Mutations in a minibinder designed against an HTH HARE-type domain

The starting design is a 94-residue minibinder that lays two helices and a sheet against its target, an HTH HARE-type domain-containing protein from a marine sediment metagenome. All structures and binding outcomes described here are computed, and none is measured.

Target: MPEEIKEQIYEFLKKNKNKDFSIIKLRNELEELGMKSCYQTILKWAAILSAEPNNNIETKDYGSIKIISYVGGD

Starting design: GPKFFPPELIRSYEEAIAEYAERDPEFAEELRRELERLRRHPPRGARVRVEEFDGRLYLHVFVYDAEGREFLVAEREVESEEEARRIYEELIAQ

Folding the sequences together gives this model.
Amino acid sequence: MPEEIKEQIYEFLKKNKNKDFSIIKLRNELEELGMKSCYQTILKWAAILSAEPNNNIETKDYGSIKIISYVGGD
Amino acid sequence: GPKFFPPELIRSYEEAIAEYAERDPEFAEELRRELERLRRHPPRGARVRVEEFDGRLYLHVFVYDAEGREFLVAEREVESEEEARRIYEELIAQ
Repeated sequence: MPEEIKEQIYEFLKKNKNKDFSIIKLRNELEELGMKSCYQTILKWAAILSAEPNNNIETKDYGSIKIISYVGGD
Repeated sequence: GPKFFPPELIRSYEEAIAEYAERDPEFAEELRRELERLRRHPPRGARVRVEEFDGRLYLHVFVYDAEGREFLVAEREVESEEEARRIYEELIAQ
């Protein structure tokens, strides 16, 4: 369910506002919640979410580690 | 170093740890513990994938710890499977 995976990633990041995740850590956390997906699928939706306006998704790339977060004021 | 523990992975961890030490010290500490776990229990296997996303090809090299957790040790955008093979061979030759 591609649309469902995108929404689950977004809601997970938003629920964990201002917490940083590597893509691998994000995938592992989602697997613990019952959502199984491969690395490339998680990376794809992270990139799409980051590129969409007003999503508050920030990404940083250190090569083997890519980090994503939902960034918002508190 | 270990056959499946390339210098790029170590460098990526060290760069992220350094940048996040002030911004998110708990996350930086998590990264330090992950790196230390990998050093103490070096991965024993690797899986190589060439994956297509949005018309682009990517080489991914994953390793697994004793608990079966997957770690990305290399990612490269490539133009072909031949280029992916060449890059992988360079990585494991280190």

The binder's first helix runs along a target loop, with binder S12, Y13, A16, E19 and Y20 gathered around target Y62 to I67. Binder R23, D24, F27 and E30 continue the interface near target D20, F21 and K25. The binder's sheet faces the target helix bearing Y39, Q40 and K44, and its third strand also reaches target I24, R27, S64 and K66.

Versus the starting design, the L72F mutant is predicted to be the stronger binder. In the binder's third strand, L72 rests on target I24, Y39 and S64, and the new ring keeps the latter two. It finds no new partner, so the gain may reflect a broad, flat side chain fitting better beside the target tyrosine. This mutant becomes the working design.

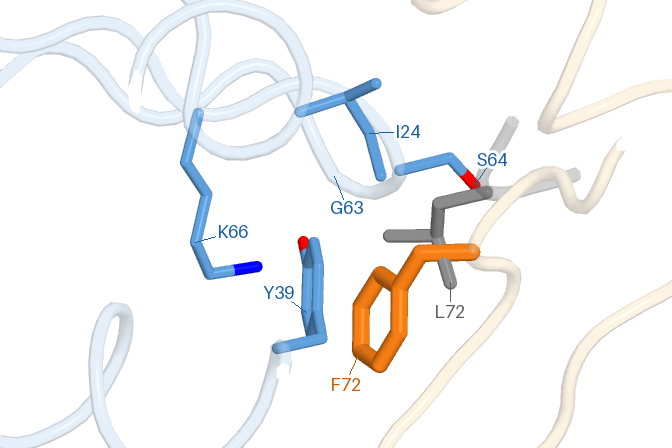
L72F, with the old side chain in gray, the new one in orange and target residues, including I24, Y39 and S64, in blue. These views use one predicted model apiece and draw its polar contacts as dashes; the discussion ignores those that don't recur across predictions.

Relative to the working design, E8K/H60D is predicted to favor complex formation. In the binder's first helix, E8 only grazes target S64, whereas K8 lies against target G63. In the second strand, D60 keeps the histidine's hydrogen bond to target Q40 but gives up target Y39. Binder E15 also settles onto target Y62. The benefit cannot be assigned to either mutation, and both are carried forward.

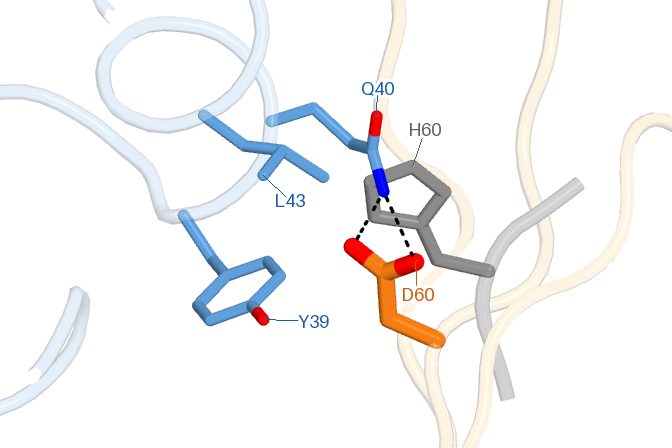
H60D beside target Y39, Q40 and L43.

For E30F/F53V, the model's conclusion is that binding deteriorates. Binder F53, in the first strand, now spans target T41, K44, W45 and I48, of which valine reaches only K44. In the second helix, F30 still touches target K25 but cannot form the glutamate's salt bridge. Either loss could account for the decline, and the working design stays as it is.

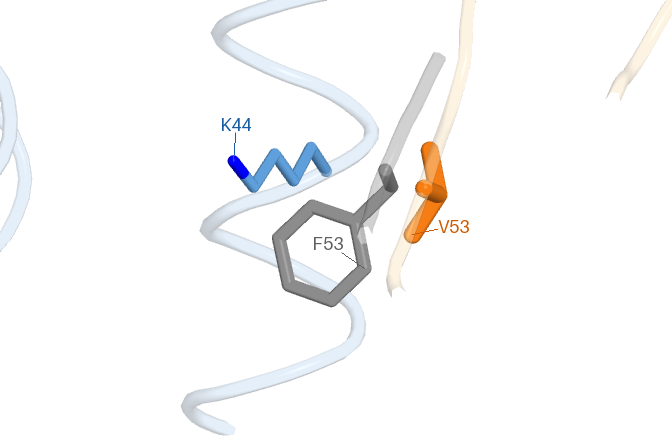
F53V near target K44, with the previous binder laid onto the new pose.

The predicted effect of R23E/F27H is to weaken binding sharply. Binder R23, in the loop after the first helix, pairs with target D20 and E58 and hydrogen-bonds to target S69. Glutamate trades all of this for a salt bridge to target K60. Meanwhile, H27 in the binder's second helix retains target D20 but loses the phenylalanine's hydrophobic partners, target F21 and I67. Both mutations seem poorly matched to this surface, and neither is kept.

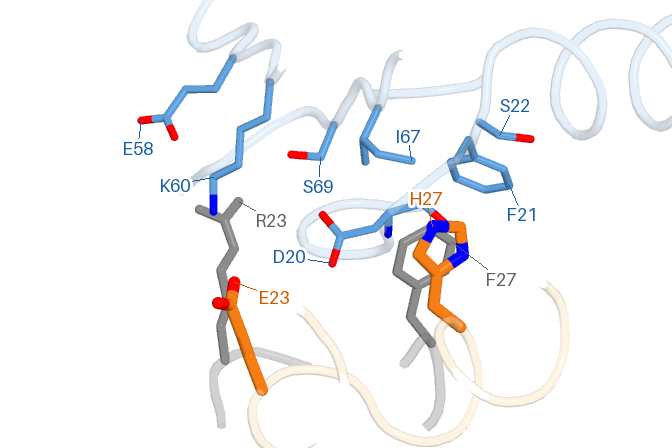
R23E and F27H among target D20, F21, E58, K60, I67 and S69.

Against the target, the A16F/E75M mutant performs far worse in the model than the working design, and is discarded. Binder A16 sits against target Y62, and E75 in the third strand by now hydrogen-bonds to target Q40. The mutant has no reliable pose, so its contacts cannot be read. Crowding by the ring and loss of the polar group are both plausible causes.

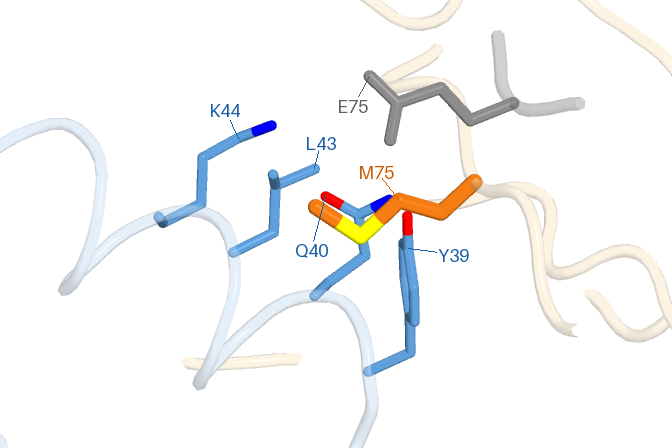
E75M near target Y39, Q40, L43 and K44, with the mutant laid onto the earlier design's pose.

The computed verdict on E15D/A16E is a severely impaired binder, which is set aside. Both original residues lie in the binder's first helix and touch target Y62, and the model cannot place the mutant with confidence. Position 16 may have room only for a small side chain, although neither replacement there is tested alone.

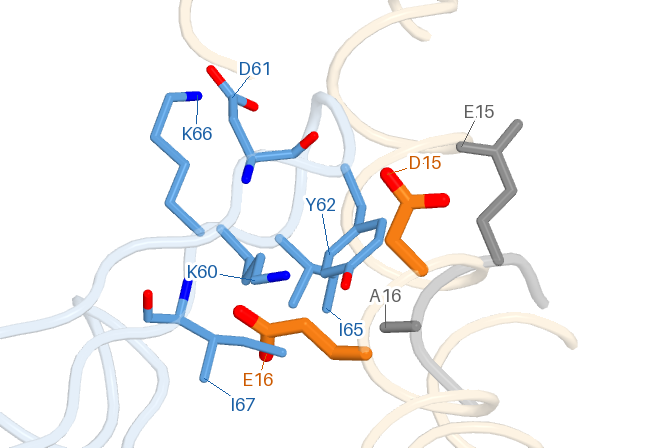
E15D and A16E near target K60, Y62, I65 and I67, with the mutant laid onto the earlier design's pose.

Compared with the working design, E51S/F72Y is expected to bind more weakly. Binder E51, in the first strand, touches target C38 and Q40 and hydrogen-bonds to the Q40 backbone, a reach that serine appears too short to match. Binder F72, which in the working design meets target I24, Y39 and S64, shifts as tyrosine to target Y39 and L43. Binder R23 also loses its salt bridge to target E58. The two mutations cannot be disentangled, and both are dropped.

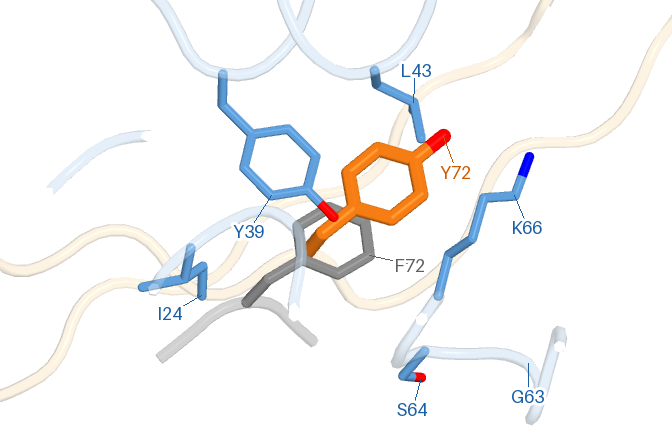
F72Y among target I24, Y39, L43 and S64.

F53M is predicted to disfavor complex formation strongly and is not adopted. Methionine keeps target K44 but loses target T41, W45 and I48, and binder Y58 and E15 slip off target K44 and Y62, respectively. As a single mutation, this shows that position 53 matters in its own right. A flexible hydrophobic chain apparently cannot cover the patch as the aromatic ring does.

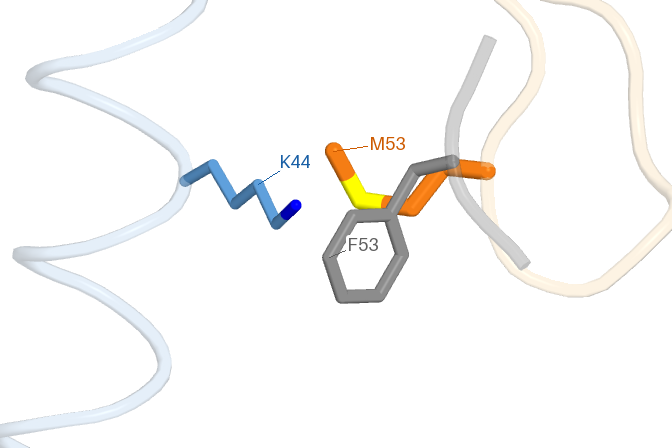
F53M near target K44, with the previous binder laid onto the new pose.

With Y58F/E75M, predicted binding deteriorates greatly. In the binder's second strand, F58 keeps target K44 but loses the tyrosine's contact with target Q40. Binder M75 gives up the hydrogen bond to that same glutamine and lies on target L43 and K44. The pose shifts, rearranging contacts along the binder's first helix. Target Q40 may need polar neighbors, and the working design retains both of these.

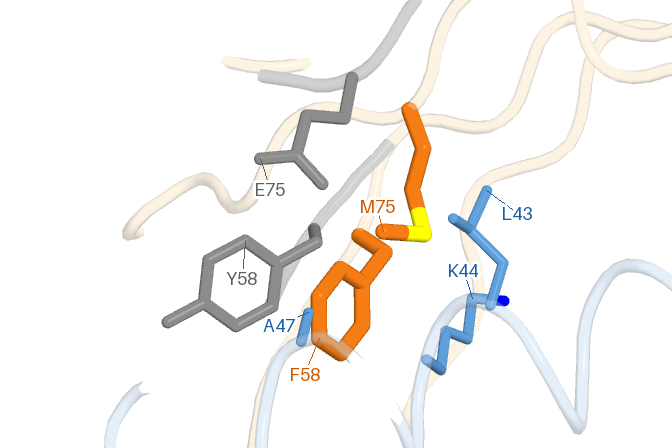
Y58F and E75M near target L43, K44 and A47, with the previous binder laid onto the new pose.

F27R/E70D greatly weakens binding in the model and is rejected. Binder R27 abandons the phenylalanine's site on target D20, F21 and I67, and its positive charge ends up near target K25. In the binder's third strand, the shorter D70 no longer forms a salt bridge with target R27. Binder Y20 also leaves target Y62 and I67, suggesting that the damage spreads beyond the mutated positions.

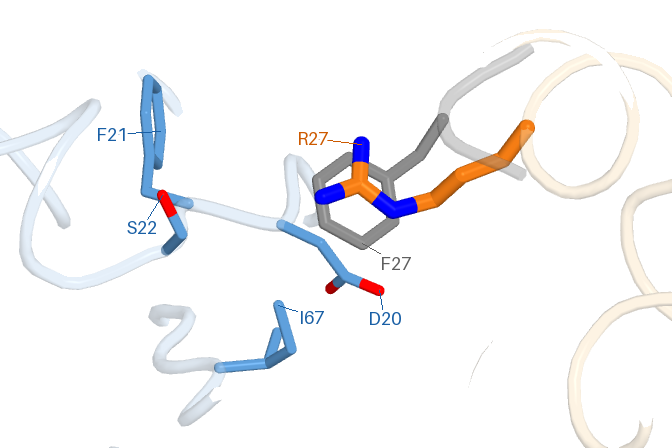
F27R beside target D20, F21, S22 and I67.

The E51R/V73A mutant is computed to perform far worse than the working design, which is unchanged. Binder R51 finds no lasting partner in place of target C38 and Q40, the pose moves, and binder F53 loses target K44. Binder A73, in the third strand, preserves the backbone hydrogen bond to target S64. Suspicion therefore falls on the charge reversal at position 51, though it is not isolated.

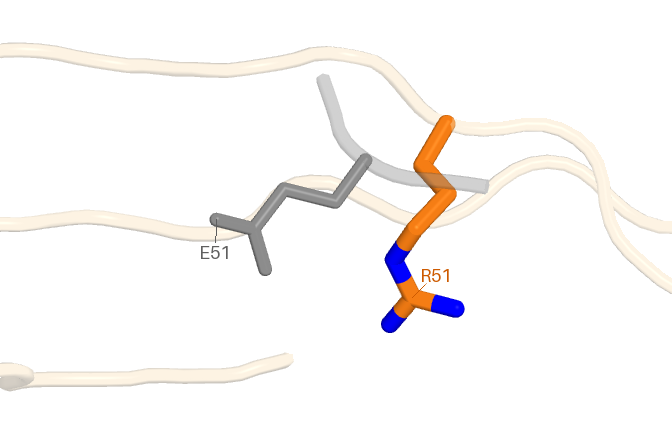
E51R, with the previous binder laid onto the new pose and no target residue close enough to be drawn.

S12V/E30A is judged by the model to be a greatly impaired binder and is not kept. Binder S12 hydrogen-bonds to the backbone of target Y62 and S64, and binder E30 pairs with target K25. No dependable pose emerges for the mutant, but valine has no hydroxyl and alanine no charge with which to sustain those side-chain interactions.

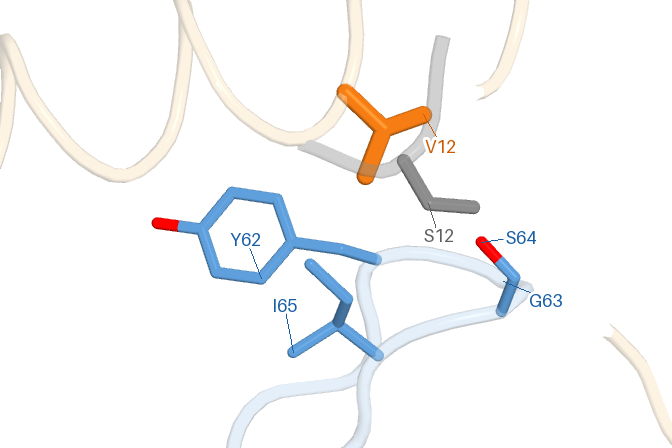
S12V beside target Y62, G63, S64 and I65.

Versus the working design, D60F is predicted to be a much weaker binder. The ring touches target L43 in place of the aspartate's hydrogen bond to target Q40. The pose shifts, and the distant binder R23 loses its salt bridges to target D20 and E58. Since histidine and aspartate both bond to Q40, position 60 appears to need a polar side chain. D60 is retained.

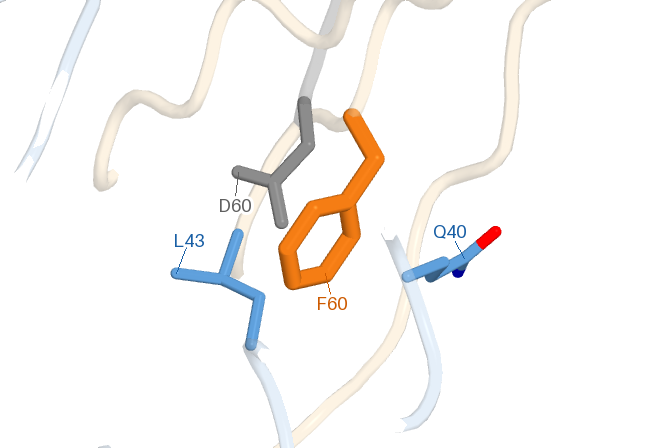
D60F near target Q40 and L43, with the previous binder laid onto the new pose.

P7E/E75D is predicted to favor complex formation relative to the working design. Position 7, in the binder's first helix, makes no steady target contact as either residue, and D75 keeps the hydrogen bond to target Q40. Binder E51 gains contact with target Y39, including a hydrogen bond to its backbone. The shorter acid may let the sheet sit closer, but an indirect effect of replacing the proline is also possible. Both mutations enter the working design.

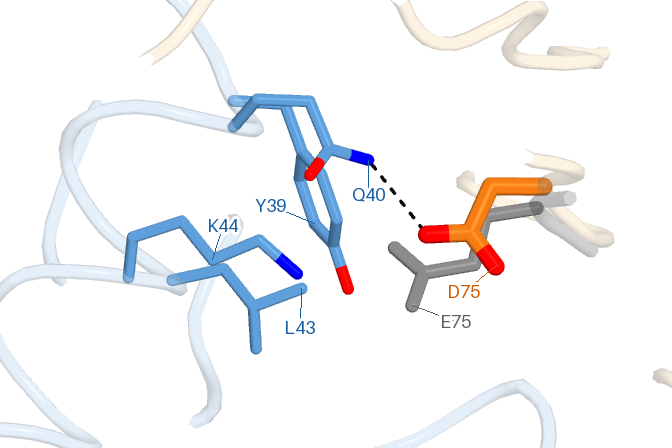
E75D beside target Y39, Q40, L43 and K44.

For F27E/E70A, the calculation indicates a steep decline in binding, and the pair is discarded. The mutant cannot be positioned reliably. Glutamate would bring a negative charge to target D20 and the hydrophobic target F21 and I67, while alanine cannot pair with target R27. Every polar replacement of binder F27 fares badly, though always alongside a second mutation.

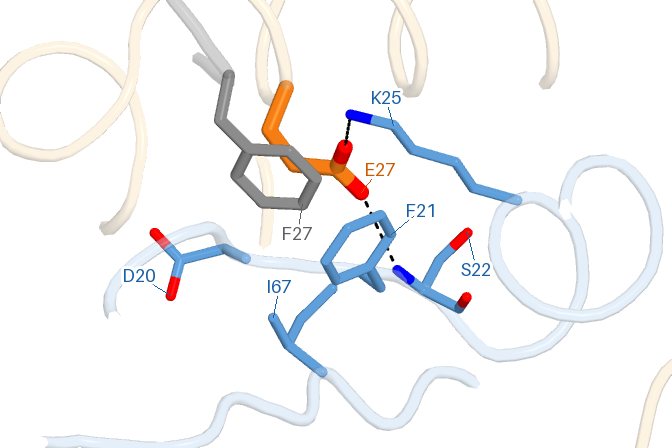
F27E near target D20, F21, K25 and I67.

E19D/R37Y leaves predicted binding about as it is. In the binder's first helix, D19 stays on target Y62 and adds a hydrogen bond to it, without evident benefit. Position 37, in the second helix, has no persistent target contact before or after. The working design is kept.

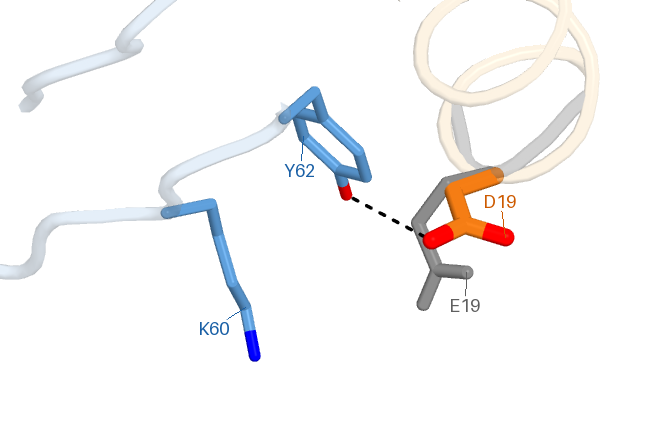
E19D beside target K60 and Y62.

The E51Q/F53L mutant performs worse than the working design in the model. Binder Q51 still touches target C38 and Q40 but loses the hydrogen bonds to the target backbone. Binder L53 reaches only target Q40 and K44, leaving the patch around target W45 uncovered. A new salt bridge from binder D54 to target K44 evidently does not compensate, and neither mutation is carried forward.

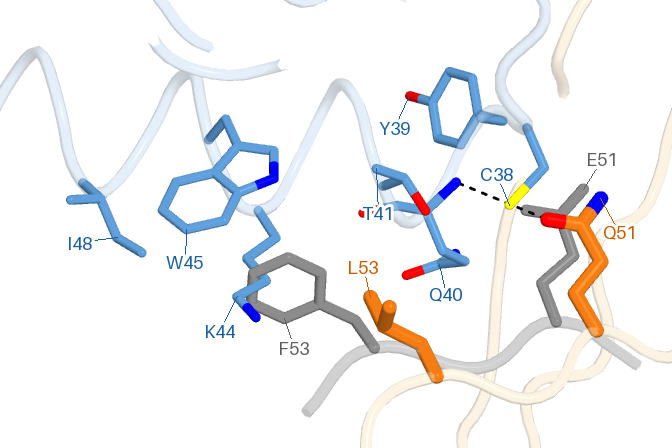
E51Q and F53L beside target C38, Y39, Q40, K44, W45 and I48.

The computed verdict on E19Q/V73F is a roughly equivalent binder, so the working design stands. Binder Q19 rests on target Y62 as the glutamate does, suggesting that its charge is dispensable. Binder F73 keeps the hydrogen bond to target S64, which comes from the backbone and so needs no particular side chain.

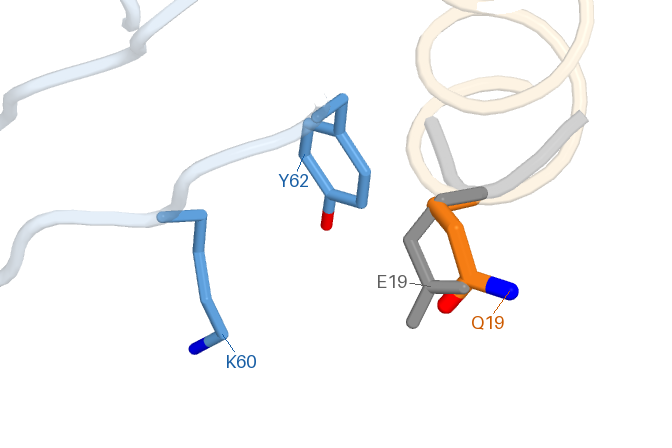
E19Q beside target K60 and Y62.

Compared with the working design, S12Y/D24Y is expected to bind far more weakly and is rejected. Binder S12 nestles into the loop at target Y62 to I65, and the binder's loop residue D24 hydrogen-bonds to the backbone of target D20 despite their like charges. The mutant yields no trustworthy pose. Either tyrosine may be too bulky for such a close approach to the target backbone.

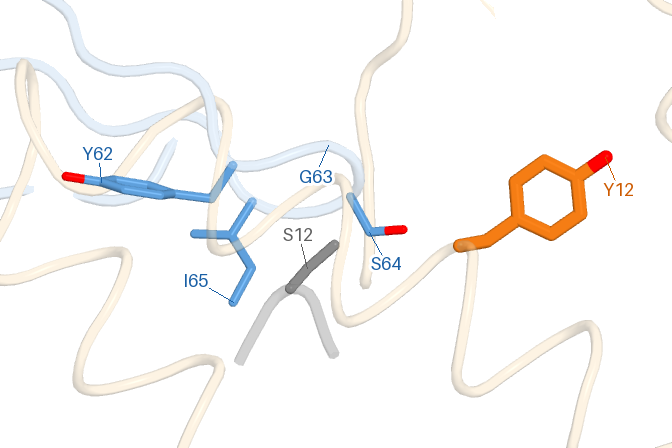
S12Y near target Y62, G63, S64 and I65, with the mutant laid onto the earlier design's pose.

The best design overall is P7E/E8K/H60D/L72F/E75D. It has a confidently modelled interface and is predicted to bind far better than the starting design.

Final design: GPKFFPEKLIRSYEEAIAEYAERDPEFAEELRRELERLRRHPPRGARVRVEEFDGRLYLDVFVYDAEGREFFVADREVESEEEARRIYEELIAQ

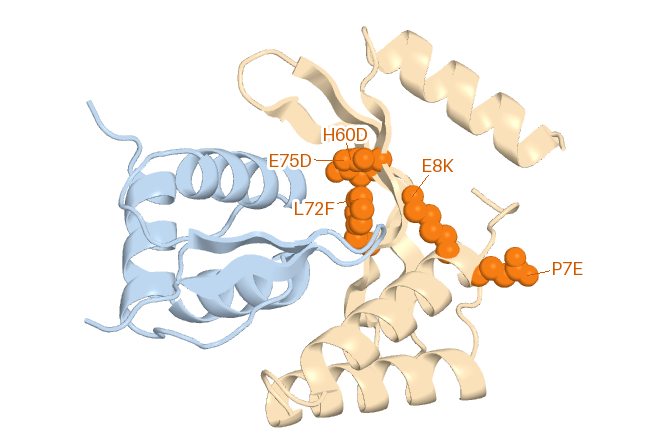
The final complex, with the target in pale blue, the binder in pale orange and the side chains that differ from the start as orange spheres.

The predictions favor a binder with phenylalanine at position 53 over target T41, K44, W45 and I48, at 72 beside target Y39, and at 27 on target F21 and I67. Around target Q40 they favor polar side chains, namely binder E51, Y58, D60 and D75. Small residues at binder positions 12 and 16 appear to suit the target's Y62 loop, with serine at 12 bonding to its backbone. Binder R23 complements target D20 and E58, binder D24 meets the target D20 backbone, and binder E30 and E70 pair with target K25 and R27. Single mutations support the choices at positions 53, 60 and 72, while the rest are inferred from pairs.

Binder positions 19, 37 and 73 appear tolerant of the changes tried. The predictions argue against aliphatic replacements for F53, polar replacements for F27, bulk at 12 or 16, charge reversal at 23 or 51, and hydrophobic side chains in place of those that hydrogen-bond to target Q40.